Substitutions in a minibinder against a Lactobacillaceae acyltransferase

The target is an acyltransferase from Lactobacillaceae: MEILHKLFDKIHMLYTYRILKMKYGKSVTFGNNVLWRKSLIVNVANGARVDIGDYCFFNNYCSLNSMEKIMIGHHTLFGENVKIYDHNHVFNKKNEYVVNQGFSTGKVIIGNNCWIGSNTVILKGSRIGNNCVIGAGCVISGEIPDGTIVKRKNNLIFESINFK

The starting minibinder is: MDPFFRFSLRFMTKMFEILKELGRMSPAHERRMREFLAEFGRLAATFDANDEGDMERMLAFAERYERYVMERFGDVPDSKLRRLLE

Here is the predicted structure of the unmutated complex.
């Protein structure tokens, strides 16, 4: 039923928004007319922040995970299941389990008017300029200049079916 | 109670009223709707946004309630639902 689906989508968005504001207050900011579909997850550690500019849209199942800073410009669109992390587990301490090694952080900055394709992972320290298109399924690290299209290299193997 | 949780409670009550108006309120459905209202009341009364368990329970509740409503109203025409929801 389309009207009920749309109604619950809106209710879910408002519910998520209110919970995030109750939990994080000023540490999470939304510009005007920011919209999202189902299951937007925002996690912000003490002292960290997430700032989202005007007119951004997040498709289903996106998550923003901040231990330092995630900043997103205005008019940026996110496909489904985009994951953003400004941190990683430390894992190189000898004689220590990974869970006990803490985290390393690096700000994530995403510019204005970008299209971030579905299933993209944006890693700590990434800086995406303005007017970028990130193809689906990319793993982003480092700096991407303004006006760039990022594509995955296609490594598909095509084989014919041997019918019997 | 947080004003948004009060909104959620009003929405649940409205859906209950719509089931009655559609003639779809059986003793089993009335019991189920009362159980949803009671569970929401308990979750909302002690809700702490900084408690991950409270967040998980509230979001899981919302998903269960949505599934229940979709099952009960899935065959109602959109035009009729729009009228009843206004």
């Amino acid at each position: 039923m389309e009207i009920l689906h749309k109604l619950f989508d809106k209710i879910h968005m408002l519910y998520t928004y209110r919970i995030l504001k109750m939990k994080y207050g000023k540490s999470v900011t939304f510009g005007n007319n920011v919209l999202w579909r189902k299951s937007l997850i925002v996690n912000v550690a003490n002292g960290a922040r997430v700032d989202i500019g005007d007119y951004c849209f997040f498709n289903n199942y996106c998550s923003l995970n901040s231990m330092e800073k995630i900043m997103i410009g205005h008019h940026t669109l996110f496909g489904e299941n985009v994951k953003i992390y400004d941190h990683n587990h430390v894992f190189n301490k000898k004689n220590e389990y990974v869970v006990n090694q803490g985290f390393s952080t690096g700000k994530v900055i995403i510019g204005n008017n970008c299209w971030i394709g579905s299933n993209t992972v944006i890693l700590k320290g990434s800086r995406i300029g303005n007017n970028c298109v990130i193809g689906a399924g990319c793993v982003i690290s480092g700096e991407i200049p303004d006006g760039t299209i990022v594509k995955r290299k296609n490594n598909l193997i095509f084989e014919s079916i041997n019918f019997k | 109670m947080d004003p948004f949780f009060r909104f959620s409670l009003r929405f649940m009550t409205k859906m209950f009223e719509i089931l009655k108006e559609l003639g779809r309120m059986s003793p089993a459905h009335e019991r189920r709707m009362r159980e949803f209202l009671a569970e929401f009341g308990r979750l909302a009364a002690t809700f702490d946004a900084n408690d991950e368990g409270d967040m998980e329970r509230m979001l899981a509740f919302a998903e269960r309630y949505e599934r229940y409503v979709m099952e009960r109203f899935g065959d109602v025409p959109d035009s009729k639902l729009r009228r009843l929801l206004e």

All structures and binding outcomes described here are computed predictions, and none has been measured.

The first candidate, E66M/V76I/P77M/L85W, scores below the starting design. It places hydrophobic side chains in helix 3, helix 4 and the loop between them. Neither design settles into a reliable position on the target, so contacts cannot explain the difference.

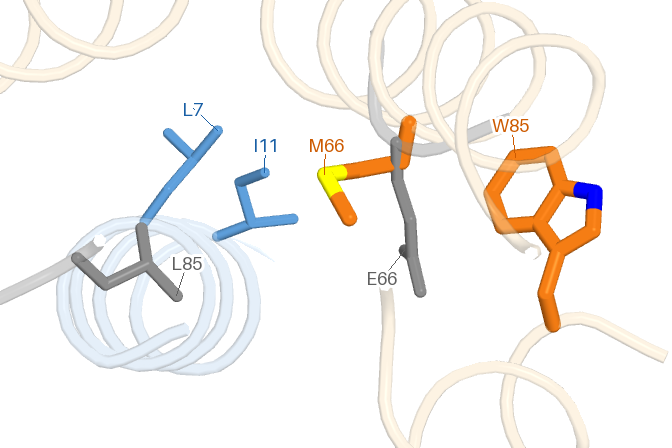
E66M and L85W near target Leu7 and Ile11, with old side chains in gray, new ones in orange and target residues in blue. Only one of the repeated predictions is pictured each time, with dashes for its possible hydrogen bonds; the text counts only contacts that most of the models share.

D78Y is also predicted to bind more weakly than the start. An acid in helix 4 becomes an aromatic residue, and the binder's placement remains uncertain.

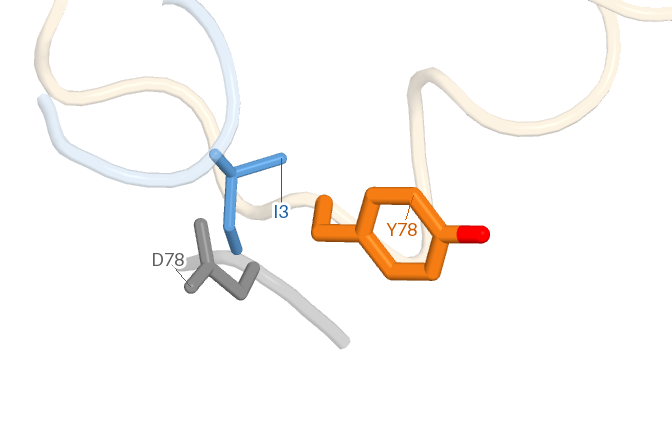
D78Y near target Ile3.

F4D/F5L scores below the start as well. Helix 1 trades two aromatic rings for an acid and a leucine, again with no dependable contacts to interpret.

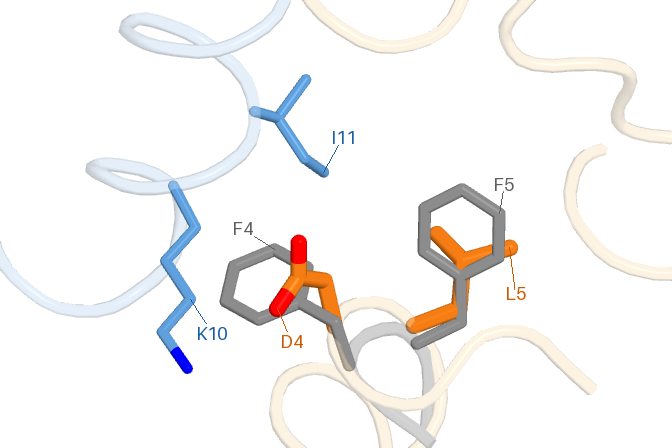
F4D and F5L near target Lys10 and Ile11.

With F4D/F5L/R82E, predicted binding is again weaker than at the start. Adding a charge reversal in helix 4 does not settle the binder, and the starting design remains the running best.

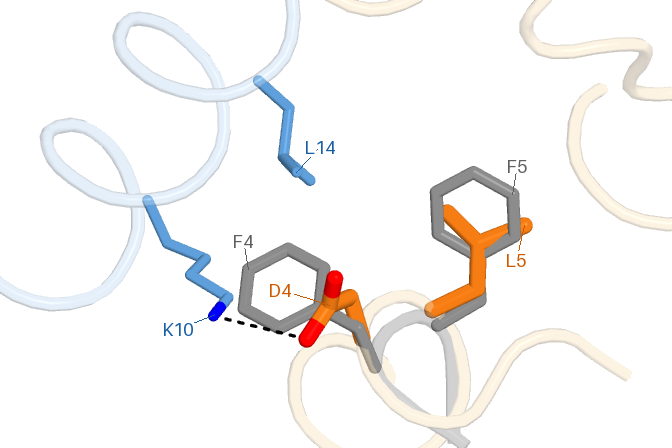
F4D and F5L near target Lys10 and Leu14.

M55W is predicted to bind far more tightly and becomes the running best. The binder now takes a definite position, with Trp55 of its helix 3 lying against target Tyr15, Arg18, Ile19 and Met22. The broad, rigid indole probably anchors the complex by spanning neighboring turns of the target helix, which a slender, flexible methionine would do less well.

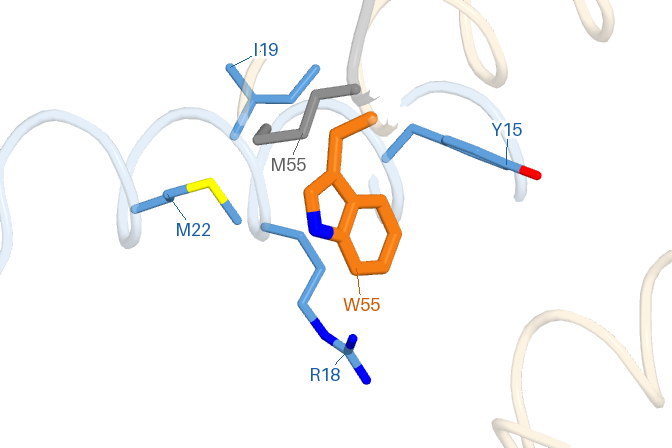
M55W with target Tyr15, Arg18, Ile19 and Met22.

On this background, F4D scores far below the running best. Binder Phe4 rests on target Leu14 and Tyr15, and with aspartate in its place the complex is no longer well defined. This design seems to depend on the nonpolar cover that the ring provides.

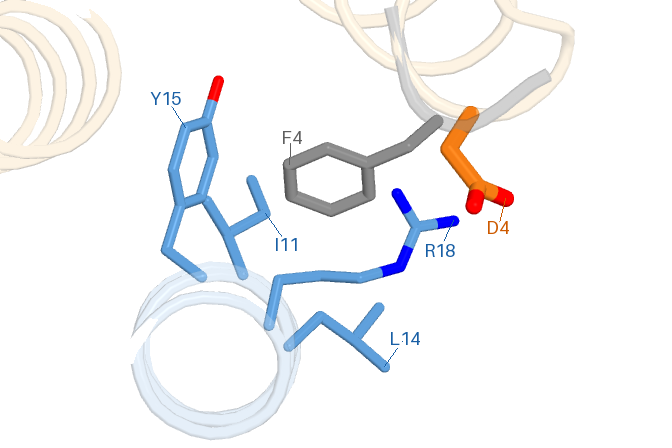
F4D with target Ile11, Leu14, Tyr15 and Arg18.

F4V/E66K scores above the running best, and both substitutions are carried forward. Binder Val4 keeps the contacts with target Leu14 and Tyr15 and also reaches Arg18. Nearby, binder Phe7 now meets target Lys10, and binder Ser8 forms a hydrogen bond to target Tyr15, although a backbone hydrogen bond between binder Val76 and target Met1 disappears. In helix 3, Lys66 still touches target Phe8, giving up a salt bridge to target Lys38 but escaping the like charge of target Asp9. Helix 1 may be better seated, but neither substitution can be credited alone.

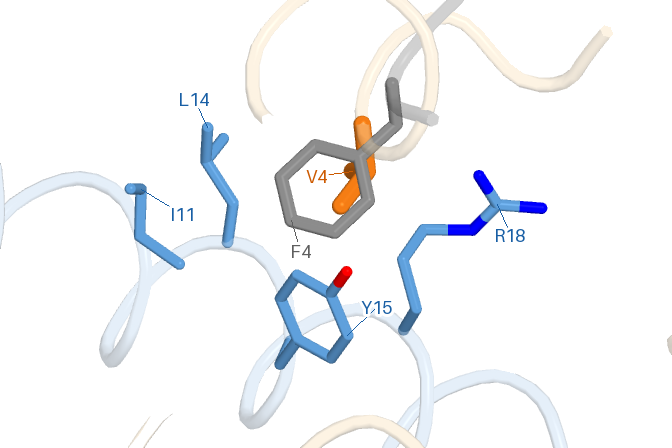
F4V with target Ile11, Leu14, Tyr15 and Arg18.

E52K/E56I/M70R is predicted to bind far more weakly, and the binder loses its defined placement. Binder Glu52 forms a salt bridge with target Lys23, which lysine would tend to repel. Binder Met70 nestles among target Leu4, His5 and Phe8, a largely nonpolar site ill suited to arginine. Either change could be responsible, whereas binder Glu56 only grazes target Ile19.

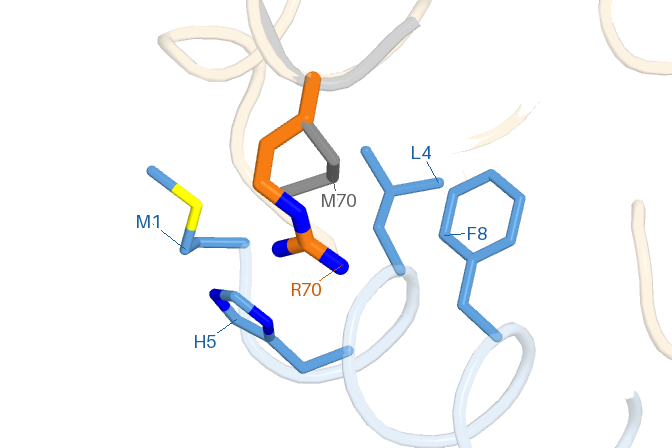
M70R with target Met1, Leu4, His5 and Phe8.

The candidate V4I/E56R/M58V/R82M scores below the running best. Binder Ile4 lacks valine's contact with target Arg18, and binder Arg56 reaches target Ile19 but brings a positive charge near target Lys23. Binder positions 58 and 82 keep their partners, while Leu81 loses touch with target Ile3. Several small costs may be adding up.

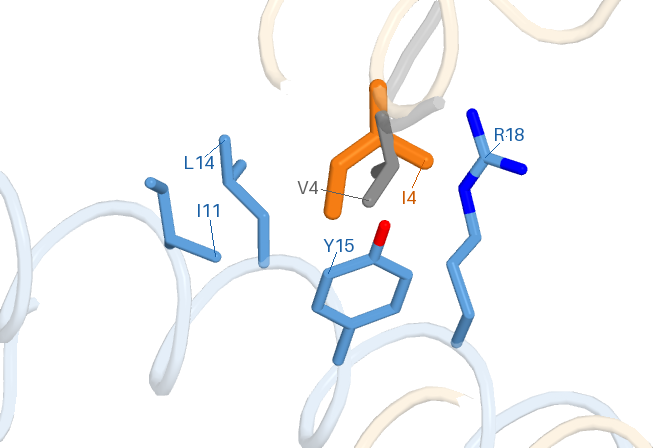
V4I with target Ile11, Leu14, Tyr15 and Arg18.

Predicted binding is far weaker for D2E/M15V/L59I/L85H, which cannot be placed reliably. In the running best, binder Asp2 pairs with target Arg18, while binder Met15 touches target Leu4, binder Leu59 lies on target His12 and Tyr15, and binder Leu85 covers target Ile3 and Leu7. Even conservative changes alter reach and branching, and disturbing all these sites together probably spoils the fit.

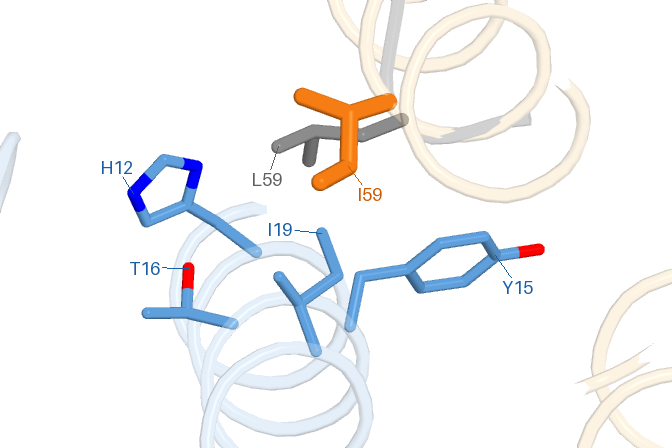
L59I with target His12, Tyr15, Thr16 and Ile19.

S8F/M58F/L85D scores below the running best. Binder position 8 exchanges its hydrogen bond to target Tyr15 for ring contacts with target Leu7, Phe8 and Ile11. The binder shifts, its residues 4, 5 and 58 all leave target Tyr15, and its Asp85 only brushes target Ile3. The new contacts apparently do not repay these losses.

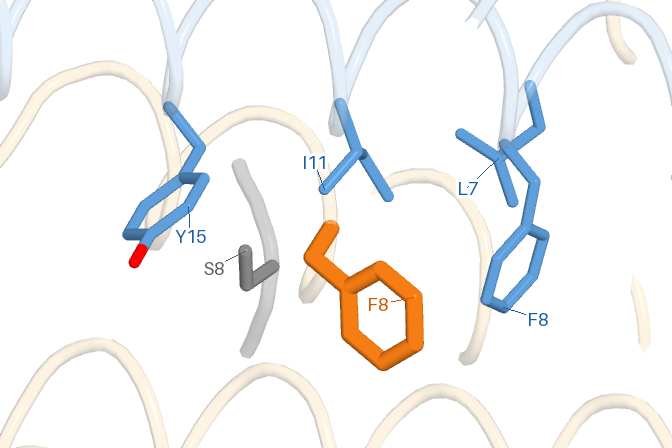
S8F with target Leu7, Phe8, Ile11 and Tyr15.

A62I/D75E/L84E is predicted to bind far more weakly. Binder Ile62 gains contact with target Phe8 and Ile11, but Glu84 abandons the leucine's hold on target Ile3 and Leu7, and Glu75 in the loop has no stable partner. The binder moves, breaking its Asp2 salt bridge to target Arg18 and pulling its Val4 off target Leu14 and Tyr15. Charge at a hydrophobic site and branched bulk at position 62 are both plausible causes.

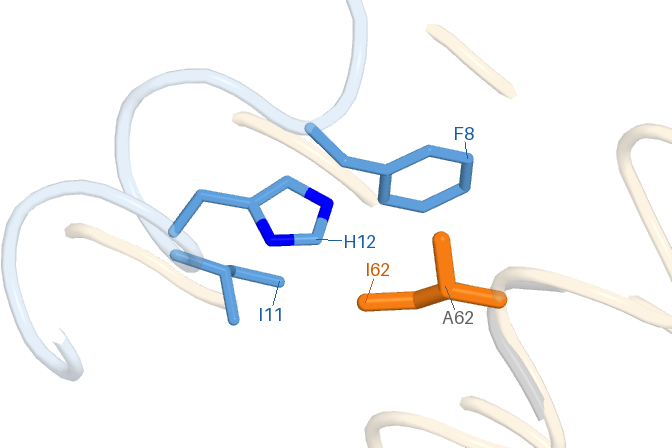
A62I with target Phe8, Ile11 and His12.

M70Y/D75Y falls far below the running best in score and has no dependable binding position. Binder Asp75 only skims target Met1, so the likelier cause is at position 70, where a rigid ring may not fit among target Leu4, His5 and Phe8 as methionine does.

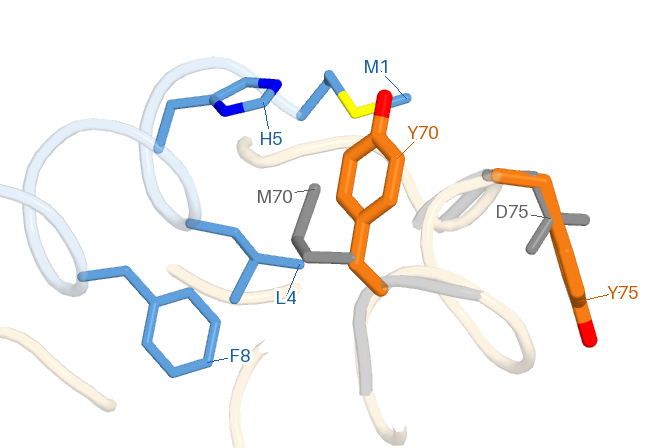
M70Y and D75Y with target Met1, Leu4, His5 and Phe8.

For F7T/W55E, the prediction is far weaker binding. Binder Thr7 loses the ring's contacts with target Lys10 and Ile11, and Glu55 retains only target Ile19 from the tryptophan's patch. Binder Glu52 also parts from target Met22 and Lys23. New contacts elsewhere, such as binder Phe47 on target Ile19, seem a poor replacement for the two aromatic side chains.

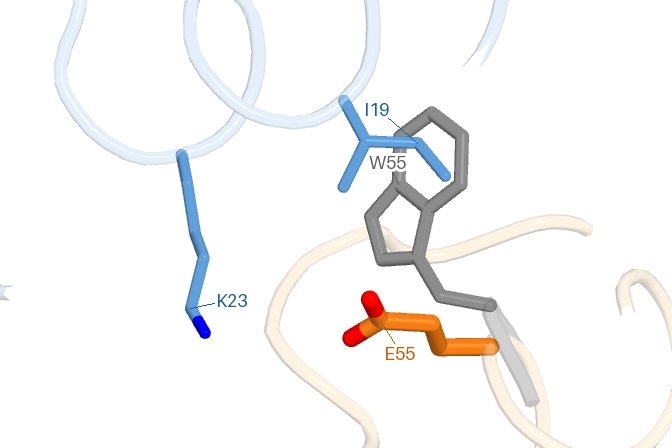
W55E with target Ile19 and Lys23.

F40H/E52M/A62Q/K66E is predicted to bind more tightly and becomes the running best. Binder Met52 gives up the salt bridge but lies along target Ile19, Met22 and Lys23. Binder Gln62 reaches target Ile11 and Tyr15, where alanine hardly made contact. The restored Glu66 pairs with target Lys38 again, despite nearby target Asp9, and His40 in helix 2 makes no lasting contact. Fuller packing along helix 3 is a reasonable explanation, though the substitutions are not tested separately.

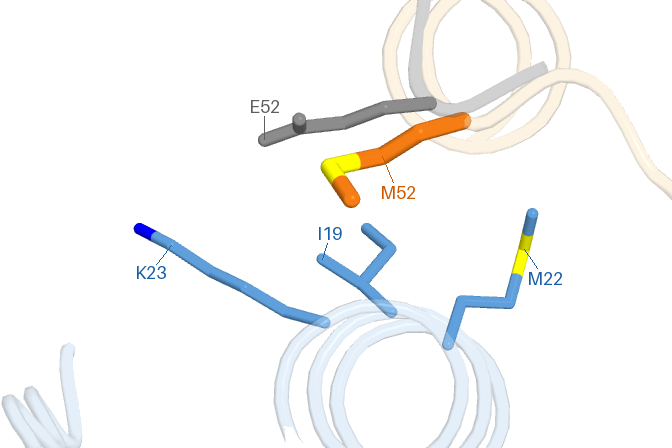
E52M with target Ile19, Met22 and Lys23.

E66P scores far below the new running best. Proline still touches target Phe8 but cannot pair with target Lys38. Since lysine also lacks that salt bridge and was tolerated earlier, the likelier problem is that proline, with no backbone amide hydrogen, distorts helix 3.

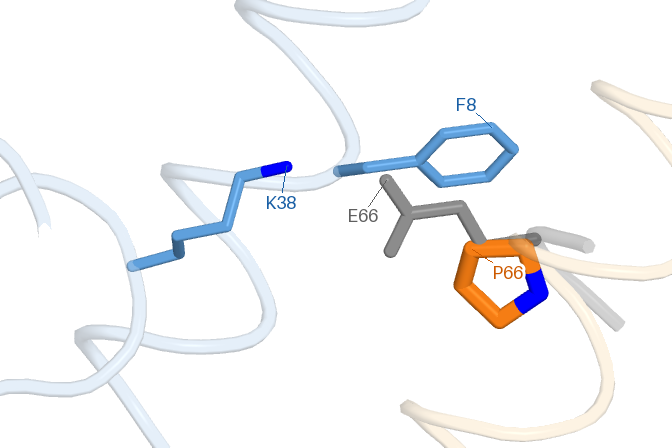
E66P with target Phe8 and Lys38.

V4D/F5L/E63D scores above the running best and is kept. Binder Asp4 stays against target Leu14 and Tyr15 and adds a salt bridge to target Arg18. Binder Leu5 preserves the contact with target Tyr15, and Asp63, like the glutamate before it, scarcely meets target His12. Binder Ser8 and Leu59 gain contacts with target Ile11 and Thr16, respectively. Earlier candidates containing Asp4 scored lower, even with Leu5, so the aspartate may be useful only when the rest of the interface holds it beside the arginine.

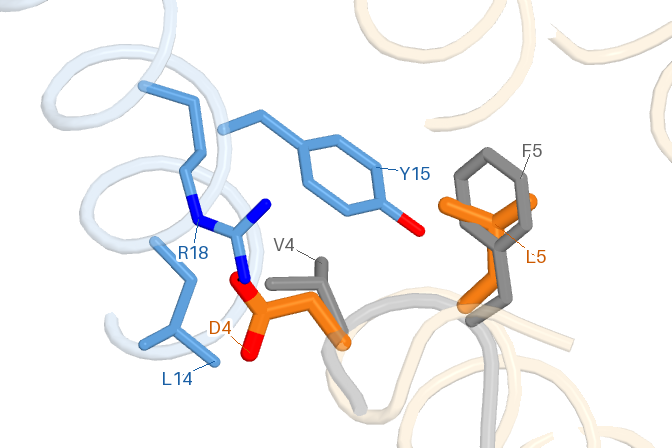
V4D and F5L with target Leu14, Tyr15 and Arg18.

This candidate is the best overall and is predicted to bind far more tightly than the start, in a well-defined complex. It carries F4D/F5L/F40H/E52M/M55W/A62Q/E63D, giving the sequence: MDPDLRFSLRFMTKMFEILKELGRMSPAHERRMREFLAEHGRLAATFDANDMGDWERMLAFQDRYERYVMERFGDVPDSKLRRLLE

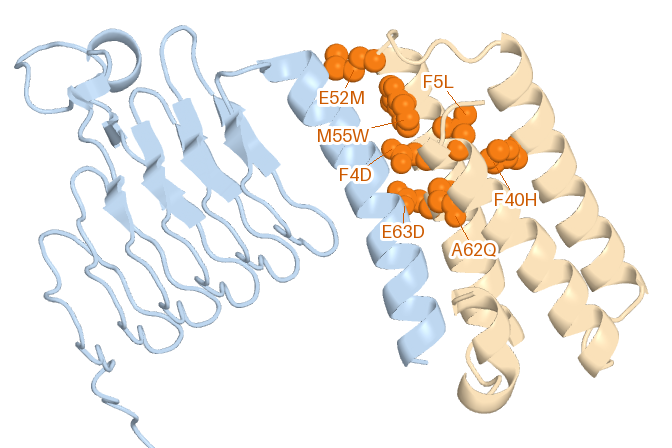
The whole final complex, with the target in pale blue, the binder in pale orange and side chains that differ from the start as orange spheres.

The predictions favor a binder that covers the target's hydrophobic helical face from Ile3 to Met22. The clearest preference is for tryptophan at binder position 55, over target Tyr15, Arg18 and Ile19, accompanied by long, flexible side chains at 52 and 62 and nonpolar ones at 58 and 59. In helix 1, the favored design has Phe7 against target Lys10 and Ile11 and a small hydrogen-bonding Ser8 beside target Tyr15. Binder Phe11, Met15, Met70, Leu81, Leu84 and Leu85 supply nonpolar cover for target Ile3, Leu4, Leu7 and Phe8. Acids suit the edges, with binder Asp2 and, in a supportive background, Asp4 facing target Arg18, and Glu66 facing target Lys38.

The predictions disfavor proline at binder position 66 within helix 3. On the less direct evidence of combined substitutions, they also disfavor charge at binder positions 55, 70, 84 and 85, positive side chains near target Lys23, and aromatic bulk at binder positions 8 and 70.